# Fitting a helical minibinder to ribulose-phosphate 3-epimerase

How does a helix grip a surface that offers so much backbone? This site on bacterial ribulose-phosphate 3-epimerase is made largely of loops, several rich in glycine, with nonpolar patches scattered among charged side chains. A binder has to compete with water for the polar groups while fitting the greasy ones between them.

The target sequence: MSAQDIWVAPSLLAADPLNFETESKSVEDAGADLHHVDVMDGHFVPNLTFGIPFVKALKKVSGIPLDVHIMISNPDEMAMEYVKAGADYLLFHVEAATHAHRLTQVIAEAGAKPGLAINPGTSLSLLEPLLPFVKMINVMSVNPGFGGQKFIRESLSRISWLRNEIEKRSLDMRIQVDGGVNKETVGSVVEAGADVLVAGTAVYGASDRKAAIELLKNQNS

The starting minibinder, 93 residues long: GVRIMTNEEFEEELKKLEEALEELRKEALDKDDKEVLEYLEARLERIIKYFEENGNGDDDARLFLQYLIAQLNDAIEEFSYSLEASREAKEEQ

Modelled complex:
Amino acid sequence: MSAQDIWVAPSLLAADPLNFETESKSVEDAGADLHHVDVMDGHFVPNLTFGIPFVKALKKVSGIPLDVHIMISNPDEMAMEYVKAGADYLLFHVEAATHAHRLTQVIAEAGAKPGLAINPGTSLSLLEPLLPFVKMINVMSVNPGFGGQKFIRESLSRISWLRNEIEKRSLDMRIQVDGGVNKETVGSVVEAGADVLVAGTAVYGASDRKAAIELLKNQNS
Amino acid sequence: GVRIMTNEEFEEELKKLEEALEELRKEALDKDDKEVLEYLEARLERIIKYFEENGNGDDDARLFLQYLIAQLNDAIEEFSYSLEASREAKEEQ
């Protein structure tokens, strides 16, 4: 694997909710590549987070692309509302979409970049026929919507499989890893082939957020 | 509906968050980890202030307080797992 340009996408779930605009501007000024927005509907996952009004508000103030990860049970019906709200990348779960191929085409026709997300126990074979139609795959390295989870080491082989598929088929896409990414896990994740890192407290909790982002990006040295 | 916690329940949850952060402060933290802990402590301080100002407020303010508590708890747990991962990496060396 040759050196890759690493993107860092700080997760707004780890930001101070009383300060979202200031928090988002701070990580943007610190060199973040994307704002990672986790949308949860209380049905696909047992938590309820950011919705369409939040994405609209963030888009108005953001100087970098929005990486919107929808953990919802009805993406065929609702994904386009998040695209209309301002999502630059729209990632939906392969487990939740009845018509995933169609949805990737509709997202792309609207000018956004379609992506897929996959839970830790879902077969990679569900992604295989869809890879030519997406720009990003989110590999969940924790189960989405549950708090206090440890990085799932078995995610590393799933990342490596995707990297091999990208190279074998000359695909134009990135591999995002979401859950438990920090200074201790990032080396393994990048070595396995990920090039978009979703990080929470490792970035938002740092007093020098620029240094924290640079640490995550400089794993190919 | 969504059940709104009582003020006694809010106080109990805030105390649990305070205790969790105090336990983490007892760990052997490097400089970067101490800074993360201070960020989380500052968030708790703002939530306590929000509760003092809005604990007798309407249902929307009280539901938002529940959200603030839940999000800080998740951040504390994420940080705790980061510290555990650091310890495990050192033990493997």

All structures and binding changes here are computed predictions, and none has been checked by experiment. The binder meets the target mainly through its second and third helices. Each step applies edits to the working design, the best one so far.

## 1. L68A and S86Y

Problem: What do L68A and S86Y, both on helix 3, do?

Solution: Predicted affinity holds level, so neither is kept. Binder Leu68 rests against target Pro17 and Leu18, whereas alanine only grazes Pro17. Tyr86 lies against target Glu184, as serine does. A new contact between binder Tyr67 and target Thr49 may offset the lost packing.

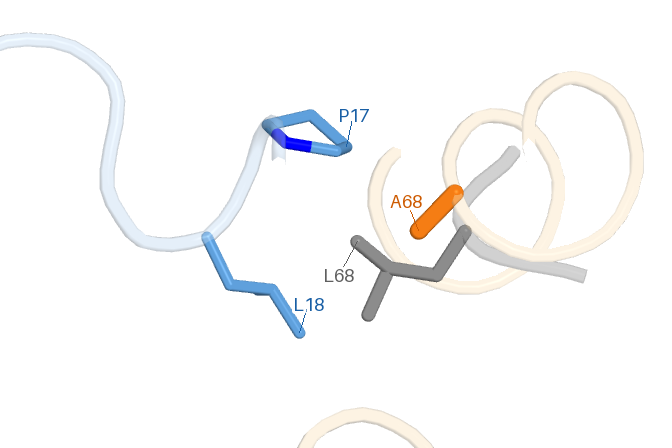
L68A beside target Pro17 and Leu18, with the old side chain gray, the new one orange and target residues blue. Here and below, any dashes link polar atoms that lie close in one sampled model; the text counts only contacts that most of the models share.

## 2. E35A and R46K

Problem: How does helix 2 respond to E35A and R46K?

Solution: The pair is predicted to be harmless, and the working design stays. Ala35 loses a hydrogen bond to target Ser207 but still touches it. Lys46 preserves the positive charge and the salt bridge to target Asp16.

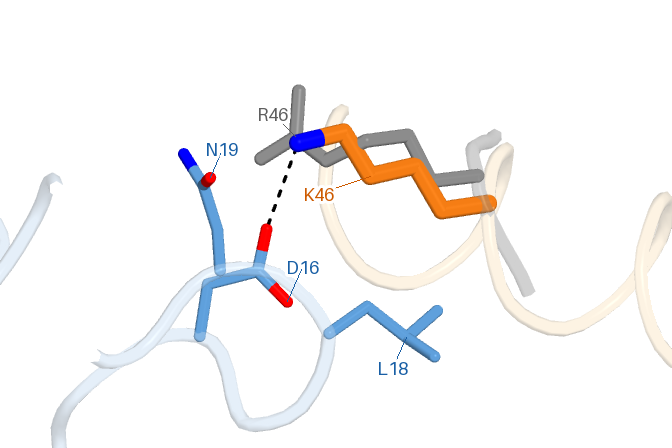
R46K near target Asp16, Leu18 and Asn19.

## 3. Y39H and S86A

Problem: What follows from Y39H on helix 2 and S86A on helix 3?

Solution: Predicted affinity falls sharply, and both are dropped. Binder Tyr39 hydrogen-bonds to target Glu23 and the Asp16 backbone while leaning on Tyr204 and Gly205. Binder Ser86 touches target Glu184. Histidine may be too short to replace tyrosine, but the variant cannot be placed reliably, so its contacts are unknown.

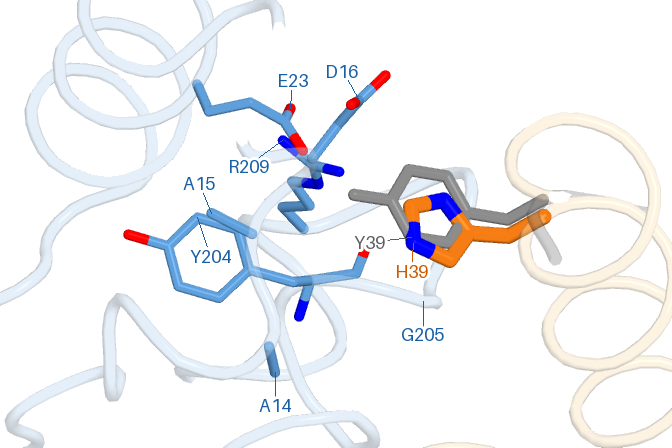
Y39H with target Asp16, Glu23, Tyr204 and Gly205.

## 4. D30Y and E77L

Problem: What happens when D30Y, in a loop, and E77L, on helix 3, remove two acids?

Solution: The variant ranks about the same and is set aside. Tyr30 gives up a salt bridge to target Lys183, but binder Asp32 forms one, perhaps compensating. Position 77 moves its contact from target Gly148 to Gly147.

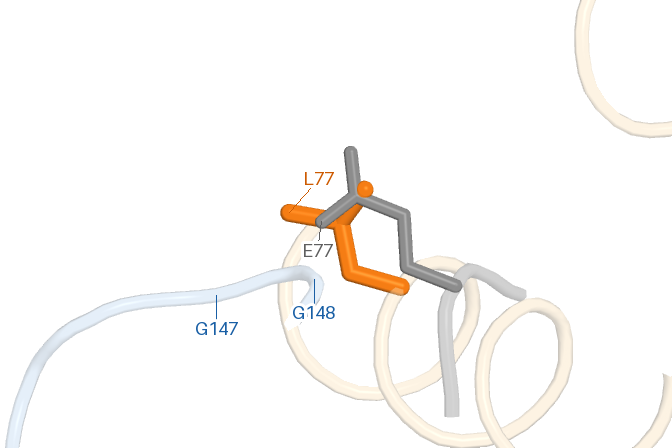
E77L beside target Gly147 and Gly148.

## 5. F79Y and A85N

Problem: How do the more polar F79Y and A85N suit helix 3?

Solution: Predicted binding barely moves, and neither is adopted. Tyr79 brushes target Thr201, where phenylalanine has no lasting contact, and position 85 switches from target Glu184 to Lys150. Binder Ser82 gains a hydrogen bond to target Asn182, without evident net benefit.

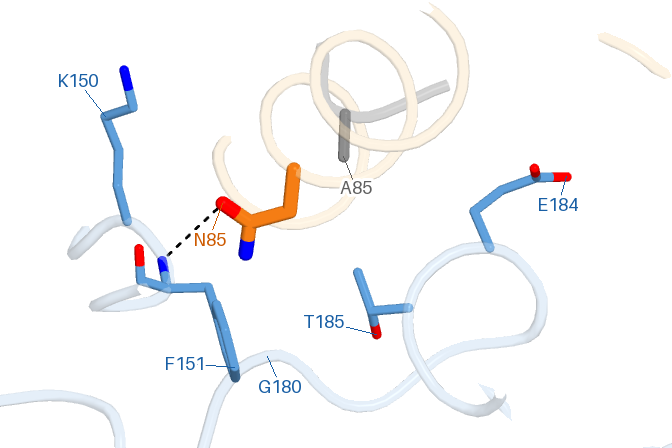
A85N near target Lys150 and Glu184.

## 6. L68K and D74N

Problem: L68K and D74N make helix 3 less negative, but to what effect?

Solution: Predicted affinity rises, and this becomes the working design. Lys68 keeps leucine's contact with target Leu18 but loses Pro17. Binder Asp74 lies against target Gly147, whereas Asn74 hydrogen-bonds to target Asn47, and the binder shifts position. A neutral amide is cheaper to shield from water than a carboxylate, which may help, though neither edit is tested alone.

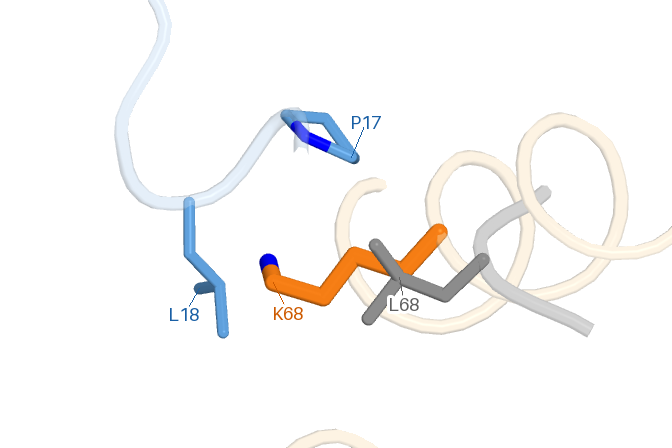
L68K beside target Pro17 and Leu18.

## 7. D32K and Y81F

Problem: What comes of reversing a helix 2 charge with D32K and removing a helix 3 hydroxyl with Y81F?

Solution: This is a much poorer predicted binder, and it is discarded. Binder Asp32 pairs with target Lys183, while Lys32 ends up near the similarly charged target Arg209. In the working design, Tyr81 hydrogen-bonds to target Ser141 and the Val142 backbone. Phenylalanine cannot, and the binder docks differently, with Phe81 against target residues including Val186 and Leu215. Either loss could be responsible.

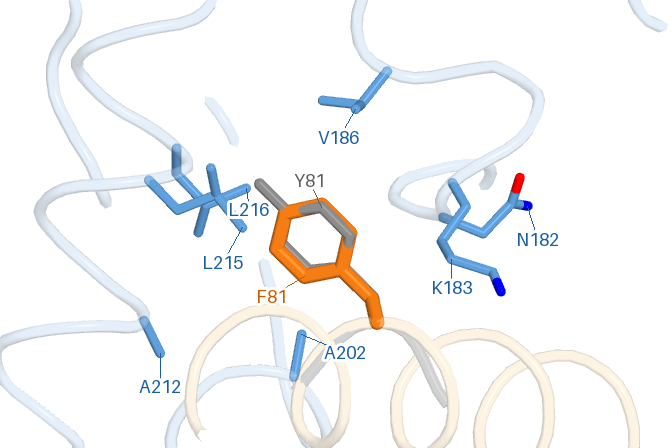
Y81F near target Asn182, Val186 and Leu215, with the old binder laid onto the new pose.

## 8. Y39M and S86K

Problem: How do the flexible side chains of Y39M and S86K fare?

Solution: They rank far worse and are rejected. Methionine cannot reproduce Tyr39's hydrogen bonds, and lysine replaces a serine now bonded to target Asn182. No dependable pose emerges, so these explanations are tentative.

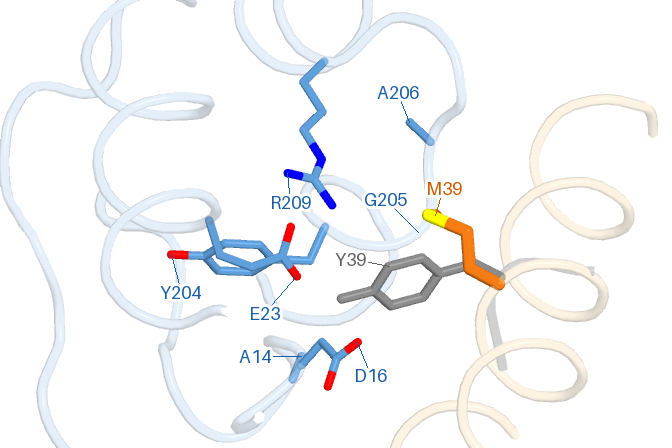
Y39M near target Asp16, Glu23 and Tyr204, with the variant laid onto the earlier design's pose.

## 9. Y81N and A89L

Problem: What if Y81N shrinks one helix 3 side chain while A89L enlarges another?

Solution: Together they are predicted to stabilize the complex, and both carry forward. Asn81 trades tyrosine's hydrogen bonds for ones to the backbone of target Phe146 and Gly148. Ala89 hardly reaches the target, but Leu89 settles against its Ile152, Arg153 and Thr185. An amide suits exposed backbone and leucine adds nonpolar packing, so both may contribute.

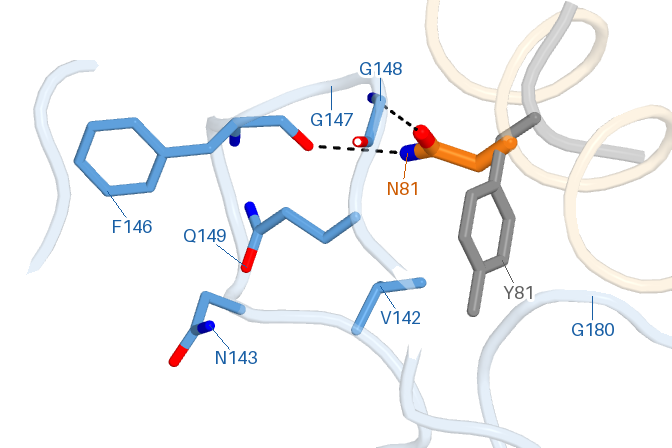
Y81N among target Val142, Phe146, Gly147 and Gly148.

## 10. E35D and E92D

Problem: Does shortening two acids matter, with E35D on helix 2 and E92D in the tail?

Solution: Predicted affinity is essentially unchanged, as is the working design. Asp35 keeps a hydrogen bond to target Ser207 but loses the one to its backbone. Asp92 turns a glancing contact with target Arg153 into a salt bridge, while binder Glu88 nears the negative target Glu154. These effects may cancel.

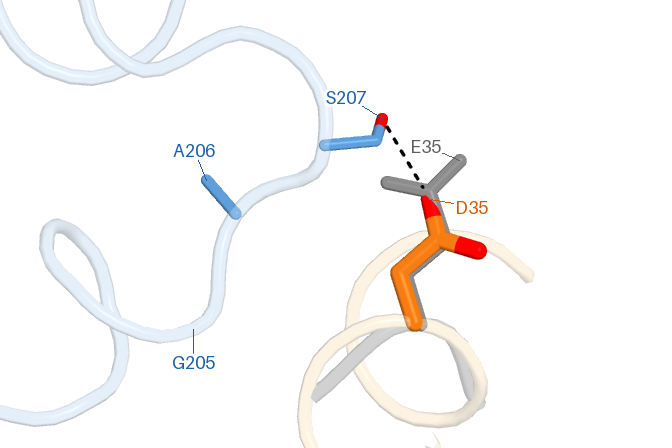
E35D beside target Gly205, Ala206 and Ser207.

## 11. Y67I and E78I

Problem: How does helix 3 take two isoleucines, Y67I and E78I?

Solution: They are predicted to be very harmful and are not kept. Ile67 loses tyrosine's contact with target Pro17. Ile78 touches target Leu13, Ala14, Gly200 and Thr201, but forfeits glutamate's hydrogen bonds to the Thr201 side chain and the backbone of Gly200 and Thr201. Covering those polar groups without a partner is probably costly, although position 67 may share the blame.

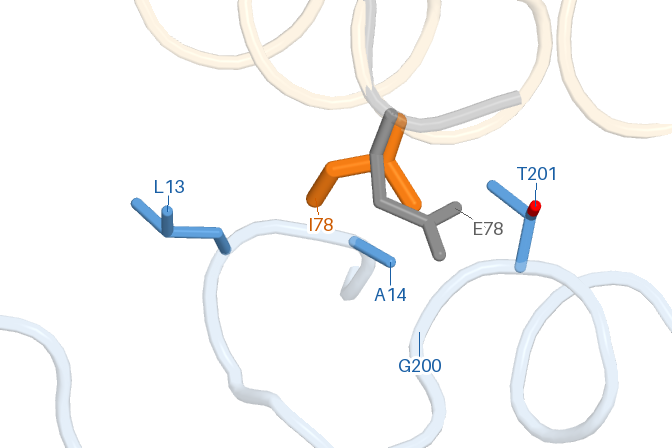
E78I with target Leu13, Ala14, Gly200 and Thr201.

## 12. K68L and E77M

Problem: What results when K68L and E77M make two charged helix 3 positions nonpolar?

Solution: The result is a better predicted binder and the new working design. Restored Leu68 covers target Pro17 as well as Leu18. Glu77 only skims the target, whereas Met77 lies along its Gly145, Phe146 and Gly147, where a flexible, uncharged chain plausibly fits well. Binder Tyr67 also gains packing and a hydrogen bond at target Thr49. The credit cannot be divided between the edits.

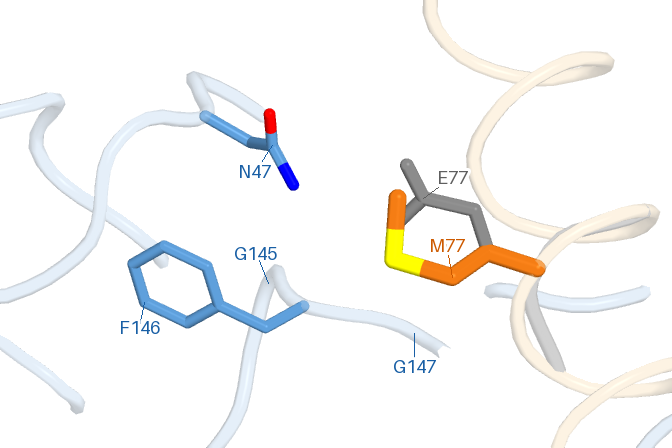
E77M beside target Asn47, Gly145, Phe146 and Gly147.

## 13. Q71I and E78D

Problem: Where do Q71I and E78D, both on helix 3, leave the design?

Solution: It ranks about level, so the working design stands. Ile71 retains glutamine's contact with target Pro17 and adds Thr49. Asp78 loses the bond to target Gly200 but keeps those to Thr201, suggesting that a shorter acid can do much of the job.

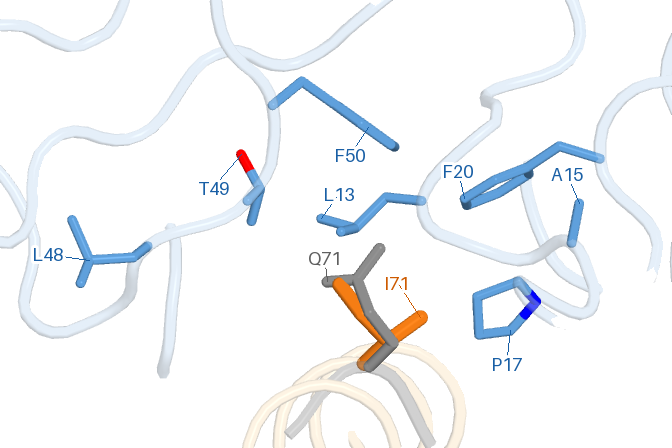
Q71I near target Pro17 and Thr49.

## 14. F79L and K90V

Problem: What do the smaller side chains of F79L and K90V do on helix 3?

Solution: They are predicted to destabilize the complex greatly, and both are dropped. Binder Phe79 now rests on target Thr201, and binder Lys90 pairs with target Glu184. Neither replacement holds a contact, and the binder shifts. One or both original residues may help seat the helix.

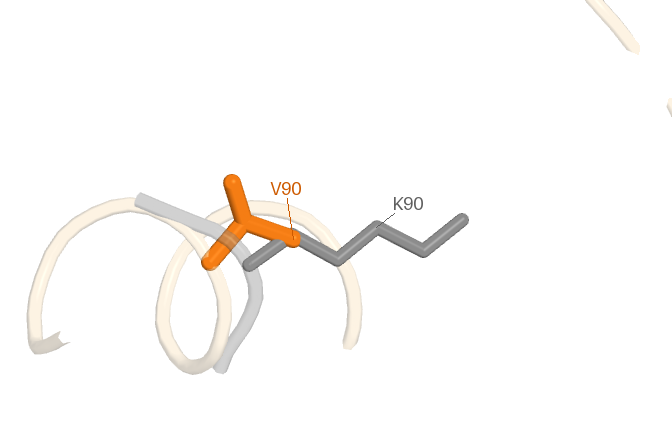
K90V, with the old binder laid onto the new pose and no target residue close enough to draw.

## 15. D30E and N74L

Problem: How does D30E in the loop combine with N74L on helix 3?

Solution: The combination is predicted to be harmless but is not adopted. Glu30 loses the salt bridge to target Lys183 and stays near the like-charged target Glu184. Leu74 replaces the hydrogen bond to target Asn47 with packing, so that bond appears dispensable.

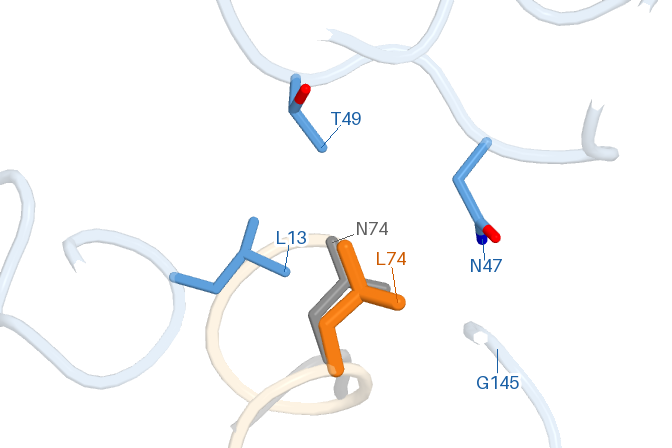
N74L near target Leu13, Asn47 and Thr49.

## 16. D30Y and Y39S

Problem: What if D30Y adds a ring to the loop while Y39S takes one from helix 2?

Solution: Predicted affinity falls steeply, and the edits are discarded. Tyr30 loses the bridge to target Lys183. Ser39 scarcely reaches target Gly205 and makes none of tyrosine's hydrogen bonds, while binder Tyr67 lets go of target Pro17. Since D30Y is tolerated in step 4, albeit in another setting, Y39S is the likelier cause.

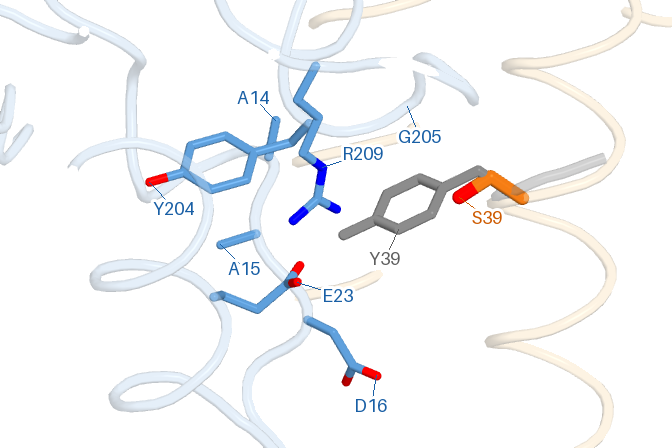
Y39S with target Asp16, Glu23, Tyr204 and Gly205.

## 17. Q71D and N74M

Problem: What do Q71D and N74M do, one turn apart on helix 3?

Solution: The variant ranks worse and is left behind. Asp71 still touches target Pro17. Met74 spreads across target Leu13, Met40, Asn47 and Thr49 without asparagine's hydrogen bond, and binder Tyr67 loses its hold on Thr49. Methionine may crowd that tyrosine, or the new charge may sit poorly beside proline.

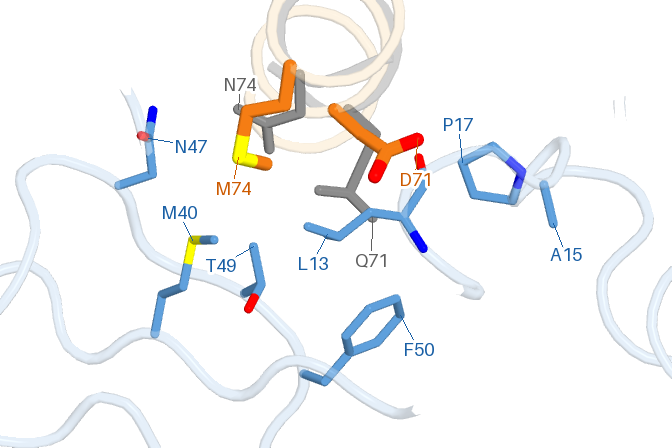
N74M and Q71D among target Leu13, Pro17, Met40, Asn47 and Thr49.

## What this target wants

The best design comes from step 12 and ranks far better than the start in predicted binding. It carries D74N, E77M, Y81N and A89L, and its interface is modelled with confidence.

Its sequence: GVRIMTNEEFEEELKKLEEALEELRKEALDKDDKEVLEYLEARLERIIKYFEENGNGDDDARLFLQYLIAQLNNAIMEFSNSLEASRELKEEQ

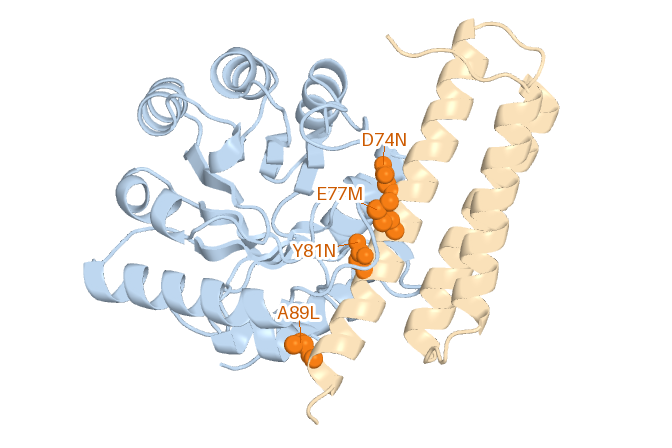
The final complex, with the target pale blue, the binder pale orange and side chains that differ from the start as orange spheres.

On binder helix 2, the predictions favor tyrosine at 39, which packs against target Tyr204 and Gly205 while bonding to Glu23 and the Asp16 backbone. Every variant replacing it ranks far worse, though each carries a second edit. Matching charges flank it: an acid at 32 for target Lys183 and a base at 46 for target Asp16.

On helix 3, they favor polar side chains where the target offers backbone, with an acid at 78 for target Gly200 and Thr201 and an amide at 81 for Phe146 and Gly148. Packing surrounds these bonds: binder Tyr67 and Leu68 on target Pro17, Met77 along the glycine-rich loop, Phe79 on target Thr201 and Leu89 against target Ile152. Position 74 accepts asparagine or leucine, and Lys90 complements target Glu184.

The predictions argue against trading those central hydrogen bonds for nonpolar bulk, reversing a paired charge, or trimming Phe79 and Lys90 together. Binder positions 30 and 35 appear more forgiving.